# Mutating an antibody Fv against ribonuclease VapC

The target, ribonuclease VapC: MTRPIIDASVALNWFLSSEHTPASLALLETEHIRAPDILTAEVRGVLRSLASTGDISTVVLSAMERRLGLLAIETLPSDPHLKEAYRLAQILSEPIYSCIYLALAMATDAPLVTSDRRFYSAVRRVGATGGQVRFVGEEV

The starting antibody Fv: VH: EVQLVESGGGLVQPGGSLRLSCAASGYTLRYYWVHWVRQAPGKGLEWIGGIYKGMGLEIFSPKFKGRFTISADTSKNTAYLQMNSLRAEDTAVYYCARLNPSFVYDYWGQGTLVTVSS VL: DIQMTQSPSSLSASVGDRVTITCRASSSVPAIKVHWYQQKPGKAPKLLIYSYSNLYSGVPSRFSGSRSGTDFTLTISSLQPEDFATYYCQQSYEGVTFGQGTKVEIK

Folding the sequences together gives this model.
Amino acid sequence: MTRPIIDASVALNWFLSSEHTPASLALLETEHIRAPDILTAEVRGVLRSLASTGDISTVVLSAMERRLGLLAIETLPSDPHLKEAYRLAQILSEPIYSCIYLALAMATDAPLVTSDRRFYSAVRRVGATGGQVRFVGEEV
Amino acid sequence: EVQLVESGGGLVQPGGSLRLSCAASGYTLRYYWVHWVRQAPGKGLEWIGGIYKGMGLEIFSPKFKGRFTISADTSKNTAYLQMNSLRAEDTAVYYCARLNPSFVYDYWGQGTLVTVSS
Amino acid sequence: DIQMTQSPSSLSASVGDRVTITCRASSSVPAIKVHWYQQKPGKAPKLLIYSYSNLYSGVPSRFSGSRSGTDFTLTISSLQPEDFATYYCQQSYEGVTFGQGTKVEIK
Repeated sequence: MTRPIIDASVALNWFLSSEHTPASLALLETEHIRAPDILTAEVRGVLRSLASTGDISTVVLSAMERRLGLLAIETLPSDPHLKEAYRLAQILSEPIYSCIYLALAMATDAPLVTSDRRFYSAVRRVGATGGQVRFVGEEV
Repeated sequence: EVQLVESGGGLVQPGGSLRLSCAASGYTLRYYWVHWVRQAPGKGLEWIGGIYKGMGLEIFSPKFKGRFTISADTSKNTAYLQMNSLRAEDTAVYYCARLNPSFVYDYWGQGTLVTVSS
Repeated sequence: DIQMTQSPSSLSASVGDRVTITCRASSSVPAIKVHWYQQKPGKAPKLLIYSYSNLYSGVPSRFSGSRSGTDFTLTISSLQPEDFATYYCQQSYEGVTFGQGTKVEIK
């Protein structure tokens, strides 16, 4: 099986209703998904920012964070991939944290599944990286 | 079109139990929060709790935690409110309502009346 | 819990009147988390205004919402016959709390 790498955008769709929620939940339910060990911190940061701007309630935030802590997602170390992530960030003109996910996917020869359309498009435009990324719910 | 339909209301004696259903159509229930809100005759709206079945999340008003439970069956596209140890003050119209992505109640059912009396 | 206290509890008004309803939060609530609902007798509530000032789809422009500190205001600029109803404010920041309601009756 492919054992895809997911990023924070996919994980956020588990908790926040969007057009990509069905495909993101299906991925969680049907695949052995993996992520770099920074995933949980990134997801918590986004959820807490949304609560501070008022997009979600504090009661809902607490429930989401508790559930996130109970998910058994296989995590892999991010540190070995930071140098490559920096190089990819320069090539793609994308944030280094997004490129950590991509670098891990490349190092493990696994697809990176994202729901960030702008990042997806940036990665697809570059021949060396374009085959590594899939948009959630879409075929290659 | 999105619809929510409550059922299962009726007359029940104090100390009894009752299970309400909220059948959803026009959308897939497990991808949205569903909340229960009640209204005693001539009174205002009172929030009970909610469920997001997609991630198995449940939240409750502290007033109702322990006596009431909320569940959902995705195969029937239906949410449930189980009410136990009912009292006269639980007499109300019970509504289910969906949260939209902006976390506001955009669709409500018609309500089902629960009457608790001897 | 955050309490939402509405005033007045009821009012009588004539068609064409300007109506103002106030909802006070017991502690600081982000304005985006305060919403208004309209309920007619025997019917479920309907969303009127969300995030204190945004009109929900299909709501007439005579309805408006505003905020000053912990006070939230619903205004009907020119009351119409179909606006005789009970109005509720609601916070969704810490759990869910509704105001006690304001009944708008024909004079």

The site was largely helical, spanning target residues from N13 to E29 and from A51 to L71, with a loop at G54 to S57. Binder residues are marked VH or VL, and numbering is sequential along each chain. All structures and binding outcomes were computed, and none was tested in the laboratory. Each trial was compared with the working design, the best one up to that point.

## Trial 1: VH I59K

VH I59, in CDR-H2, packed against target V59. Changing it to lysine was predicted to be strongly unfavorable for binding. The variant had no reliable pose, probably because a flexible, charged side chain suited the nonpolar valine poorly.

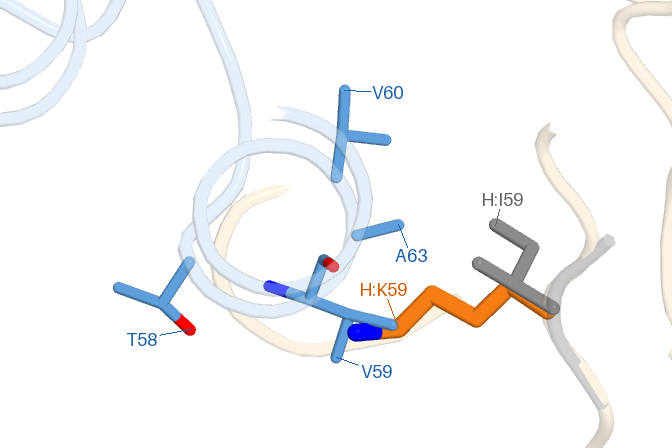
VH I59K laid onto the earlier pose near target T58, V59, V60 and A63, with the old side chain gray, the new one orange and target residues blue. Dashes in these pictures mark polar contacts in a single prediction; some don't hold up in repeat predictions, and the text doesn't count them.

## Trial 2: VH L57N

VH L57, also in CDR-H2, rested on target A63, M64 and R67. The binder with asparagine here was predicted to fall far short of the working design. It could not be placed confidently, suggesting that a polar amide could not replace leucine against this helix.

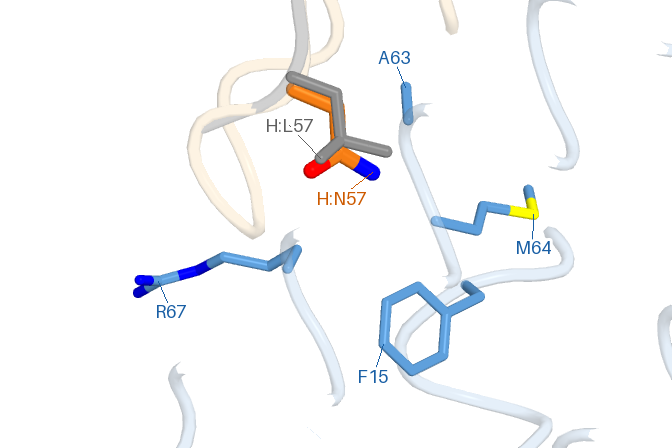
VH L57N laid onto the earlier pose near target F15, A63, M64 and R67.

## Trial 3: VH Y31F/G54Q

VH Y31, in CDR-H1, made a backbone hydrogen bond to target S17 and lay against P22 and L25. VH G54, in CDR-H2, grazed target L25. The variant's computed binding was much worse, and its pose uncertain. Either the lost hydroxyl or the added glutamine bulk could have been responsible.

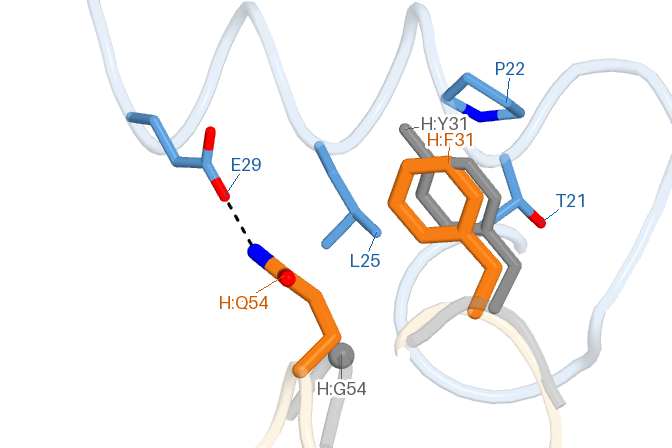
VH Y31F/G54Q with target T21, P22, L25 and E29.

## Trial 4: VL G95S

VL G95, in CDR-L3, only brushed target V59. Serine here was predicted to favor binding, and the variant became the working design. The new residue lightly touched target S57, T58 and V59. Such faint contacts explained little, but serine is less flexible than glycine and may have steadied the loop.

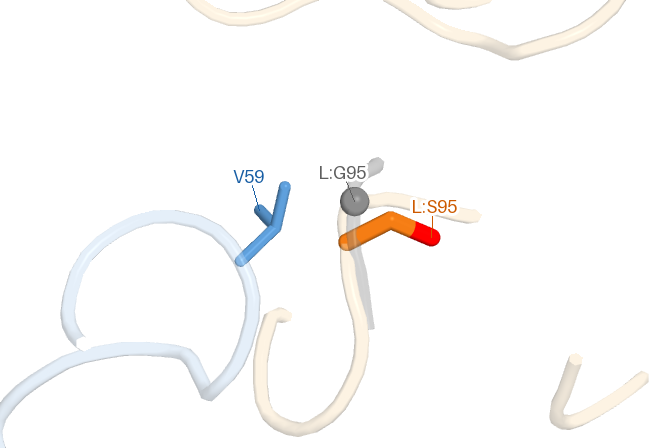
VL G95S with target V59.

## Trial 5: VH S102Y

VH S102, in CDR-H3, had no lasting contact with the target. The binder with tyrosine here roughly matched the working design in the prediction and was not kept. The ring barely reached target D55, while VL P30 lost its packing on target G54 and VL K33 its hydrogen bond to the target D55 backbone. The extra bulk apparently bought little.

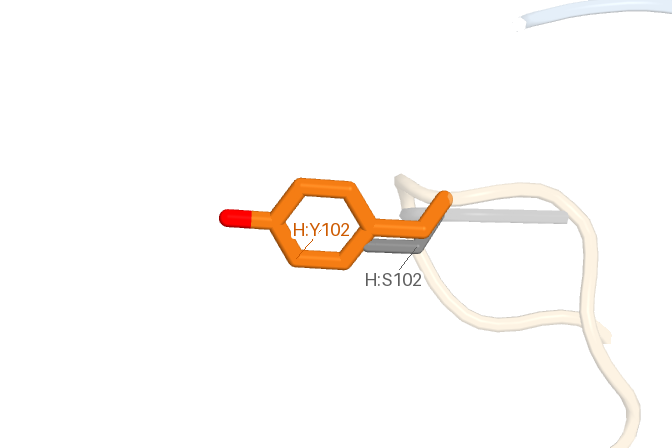
VH S102Y, with no target residue close enough to draw.

## Trial 6: VH P101G, VL S92D

VH P101, in CDR-H3, skimmed target S17, and VL S92, in CDR-L3, skimmed target I56 and S57. The variant's modelled binding was about equivalent, so the working design stood. VH G101 made no steady contact, and VL D92 just reached target S57. Both positions seemed peripheral, although opposing effects could have cancelled.

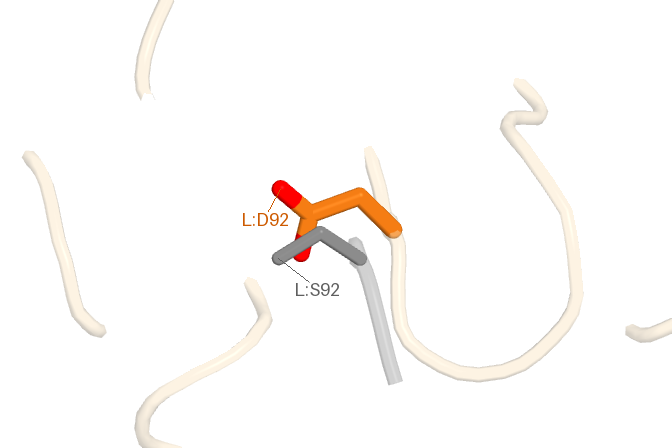
VL S92D, with no target residue close enough to draw.

## Trial 7: VH Y32L, VL E94K

VH Y32, in CDR-H1, grazed target S17, and VL E94, in CDR-L3, grazed target T58. Together the mutations were predicted to be strongly favorable for binding, and both entered the working design.

VH L32 still only grazed target S17, and VL P30 came off target G54. VL K94, however, gained a backbone hydrogen bond to target T58 and a backbone-to-backbone bond with V59. This suggested a better-seated CDR-L3 rather than a new charge pair, though neither mutation was tested alone.

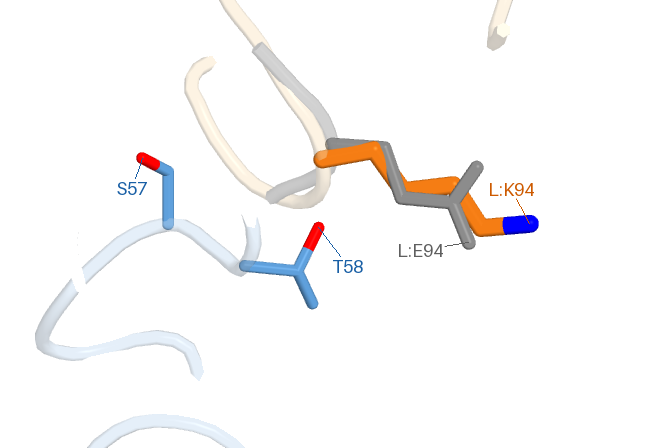
VL E94K with target S57 and T58.

## Trial 8: VH F103L

VH F103, in CDR-H3, packed against target L16 and I56. The binder with leucine here was predicted to underperform the working design. Leucine kept target I56 but lost L16. VL Y93 gained packing on target G54, yet VL Y93 and K94 lost their hydrogen bonds to target T58 and V59. The larger ring probably bridged the nonpolar patch and helped position CDR-L3.

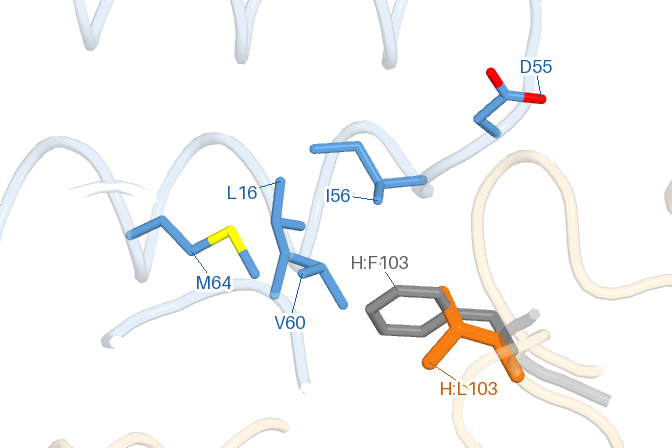
VH F103L with target L16, D55, I56, V60 and M64.

## Trial 9: VH Y31G/Y52H

VH Y31 contacted target S17, P22 and L25. VH Y52, in CDR-H2, hydrogen-bonded to the target W14 backbone and packed on W14 and F15. The variant's computed binding was far worse, with no dependable pose. Removing one ring and shrinking the other likely cost much packing, but their shares could not be separated.

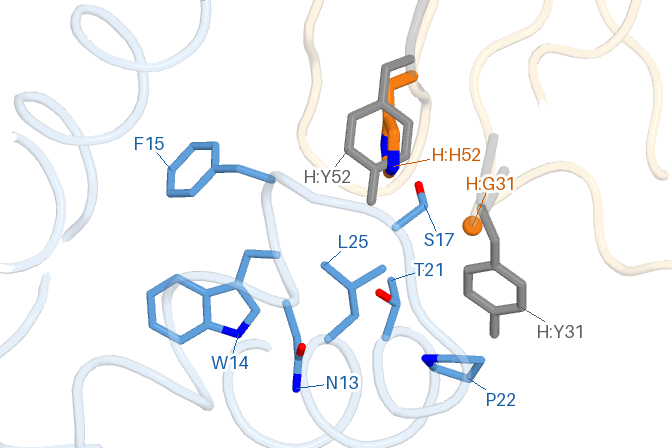
VH Y31G/Y52H with target N13, W14, F15, S17, T21, P22 and L25.

## Trial 10: VH Y105F, VL S95G

VH Y105, in CDR-H3, had no steady target contact, while VL S95 brushed target S57 and V59. The pair was predicted to be very unfavorable for binding. Neither position changed its contacts. Elsewhere, VH M55 gained packing on target R67, but VH F103 lost target L16 and VL K94 lost its hydrogen bonds. Restoring glycine may have loosened CDR-L3, although VH Y105F could also have contributed.

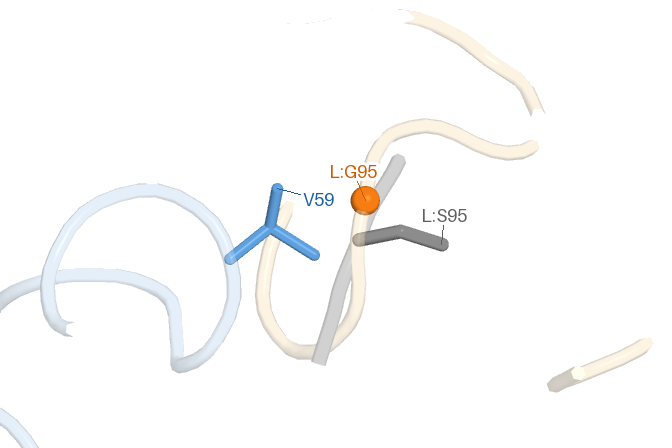
VL S95G with target V59.

## Trial 11: VH Y52Q

This mutation alone replaced the tyrosine that engaged target W14 and F15. The resulting binder was predicted to trail the working design by a wide margin, and no confident pose emerged. Glutamine can donate hydrogen bonds but, like histidine, probably lacked tyrosine's combination of reach and broad aromatic surface.

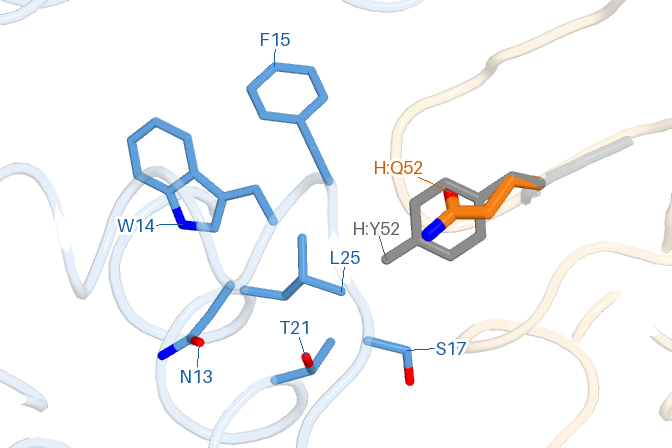
VH Y52Q with target N13, W14, F15, S17, T21 and L25.

## Trial 12: VH P101I

VH P101 made only glancing contact with target S17. The isoleucine variant's modelled binding was worse. Yet isoleucine packed on target S17, VL P30 gained target T53 and G54, and VL I32 gained target D55. The contacts did not explain the decline, a reminder that more touching need not mean a better interface.

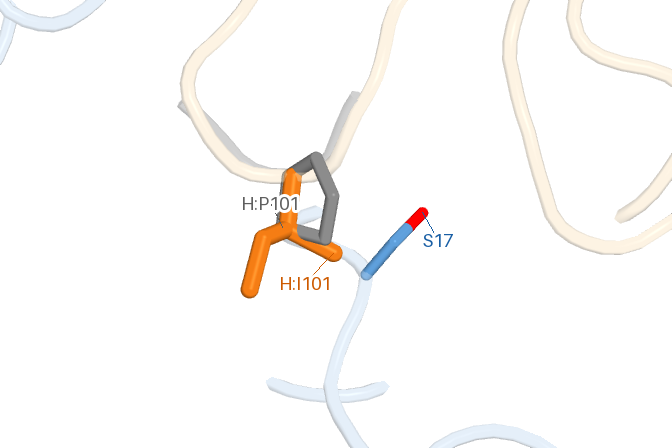
VH P101I with target S17.

## Trial 13: VH G54N

VH G54 lay just within reach of target L25. Asparagine here was predicted to be highly unfavorable for binding. It packed on target L25, while neighboring VH M55 lost that contact and gained packing on target R67. The added side chain seemed to displace methionine, putting a polar group against leucine.

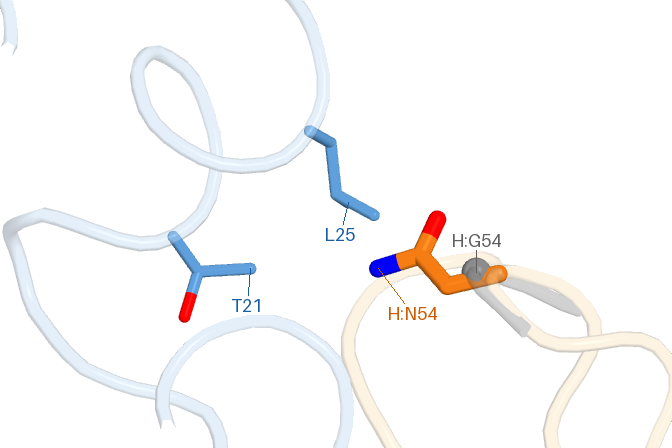
VH G54N with target T21 and L25.

## Trial 14: VH G54D

The same glycine beside target L25 was changed to aspartate. This binder was predicted to fall well below the working design, and its pose was unreliable. Repulsion from target E29 was possible, but the neutral amides tried here also fared badly. A need for glycine's small size or backbone freedom would fit all these variants.

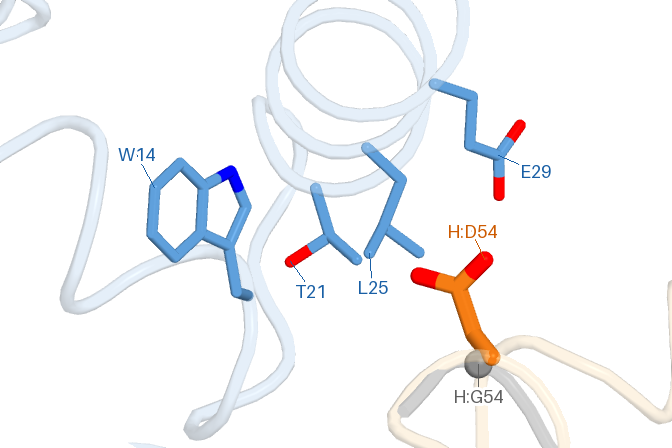
VH G54D laid onto the earlier pose near target W14, T21, L25 and E29.

## Trial 15: VL Y93F/S95G

VL Y93, in CDR-L3, shared a backbone-to-backbone hydrogen bond with target T58, and VL S95 brushed target S57 and V59. The variant's computed binding was worse. Phenylalanine kept the bond and packed on target G54, while glycine kept the faint contacts. VH M55 and VL P30 gained packing, but VL K94 again lost its hydrogen bonds. VL S95G, shared with trial 10, was the likelier cause.

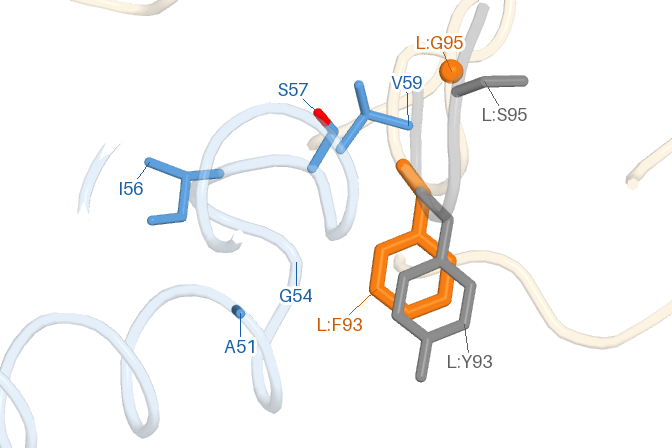
VL Y93F/S95G with target A51, G54, I56, S57 and V59.

## Trial 16: VL V29N

VL V29, in CDR-L1, made no persistent contact with the target. Asparagine here was predicted to be strongly favorable for binding and joined the working design. It made no steady contact either, so direct interactions did not explain the gain. It may have reshaped CDR-L1, where VL A31 now packed on target T53 and VL K33 formed a salt bridge with target D55.

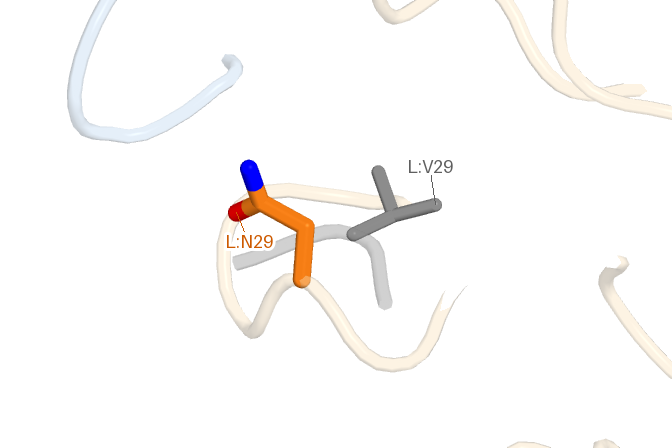
VL V29N, with no target residue close enough to draw.

## The resulting design

The best design overall carried VH Y32L and VL V29N/E94K/G95S. Its interface was modelled with confidence, and its predicted binding was far better than that of the starting Fv.

Its sequences: VH: EVQLVESGGGLVQPGGSLRLSCAASGYTLRYLWVHWVRQAPGKGLEWIGGIYKGMGLEIFSPKFKGRFTISADTSKNTAYLQMNSLRAEDTAVYYCARLNPSFVYDYWGQGTLVTVSS VL: DIQMTQSPSSLSASVGDRVTITCRASSSNPAIKVHWYQQKPGKAPKLLIYSYSNLYSGVPSRFSGSRSGTDFTLTISSLQPEDFATYYCQQSYKSVTFGQGTKVEIK

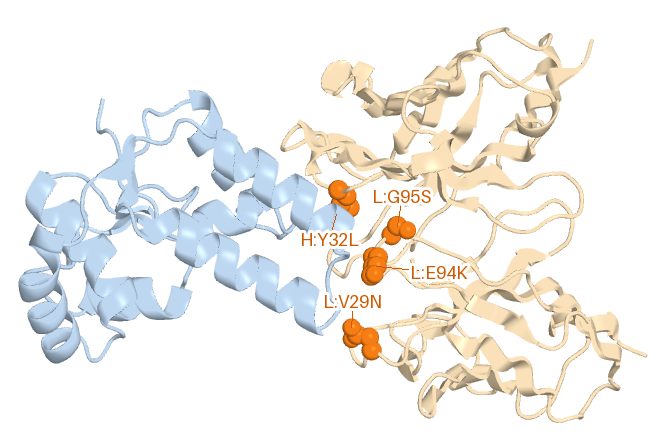
The final complex, with the target pale blue, the binder pale orange and the side chains that differ from the start as orange spheres.

## What the target wanted from a binder

The predictions favored a nonpolar and aromatic VH core. It had tyrosine at VH 52 against target W14, leucine at VH 57 on target A63, M64 and R67, isoleucine at VH 59 on target V59, and phenylalanine at VH 103 across target L16, I56 and M64. VH Y31, changed only in pairs, covered target T21, P22 and L25. VH M55 in its hydrophobic patch, VH W33 on target V60 and the VH R30 salt bridge to target E29 also carried the interface, but were never varied.

In VL, the models favored backbone hydrogen bonds from Y93 and K94 to target T58 and V59, serine over glycine at VL 95, and asparagine over valine at VL 29. They argued against polar replacements at VH 52, 57 and 59, a smaller side chain at VH 103, isoleucine at VH 101, and every substitute tried for VH G54.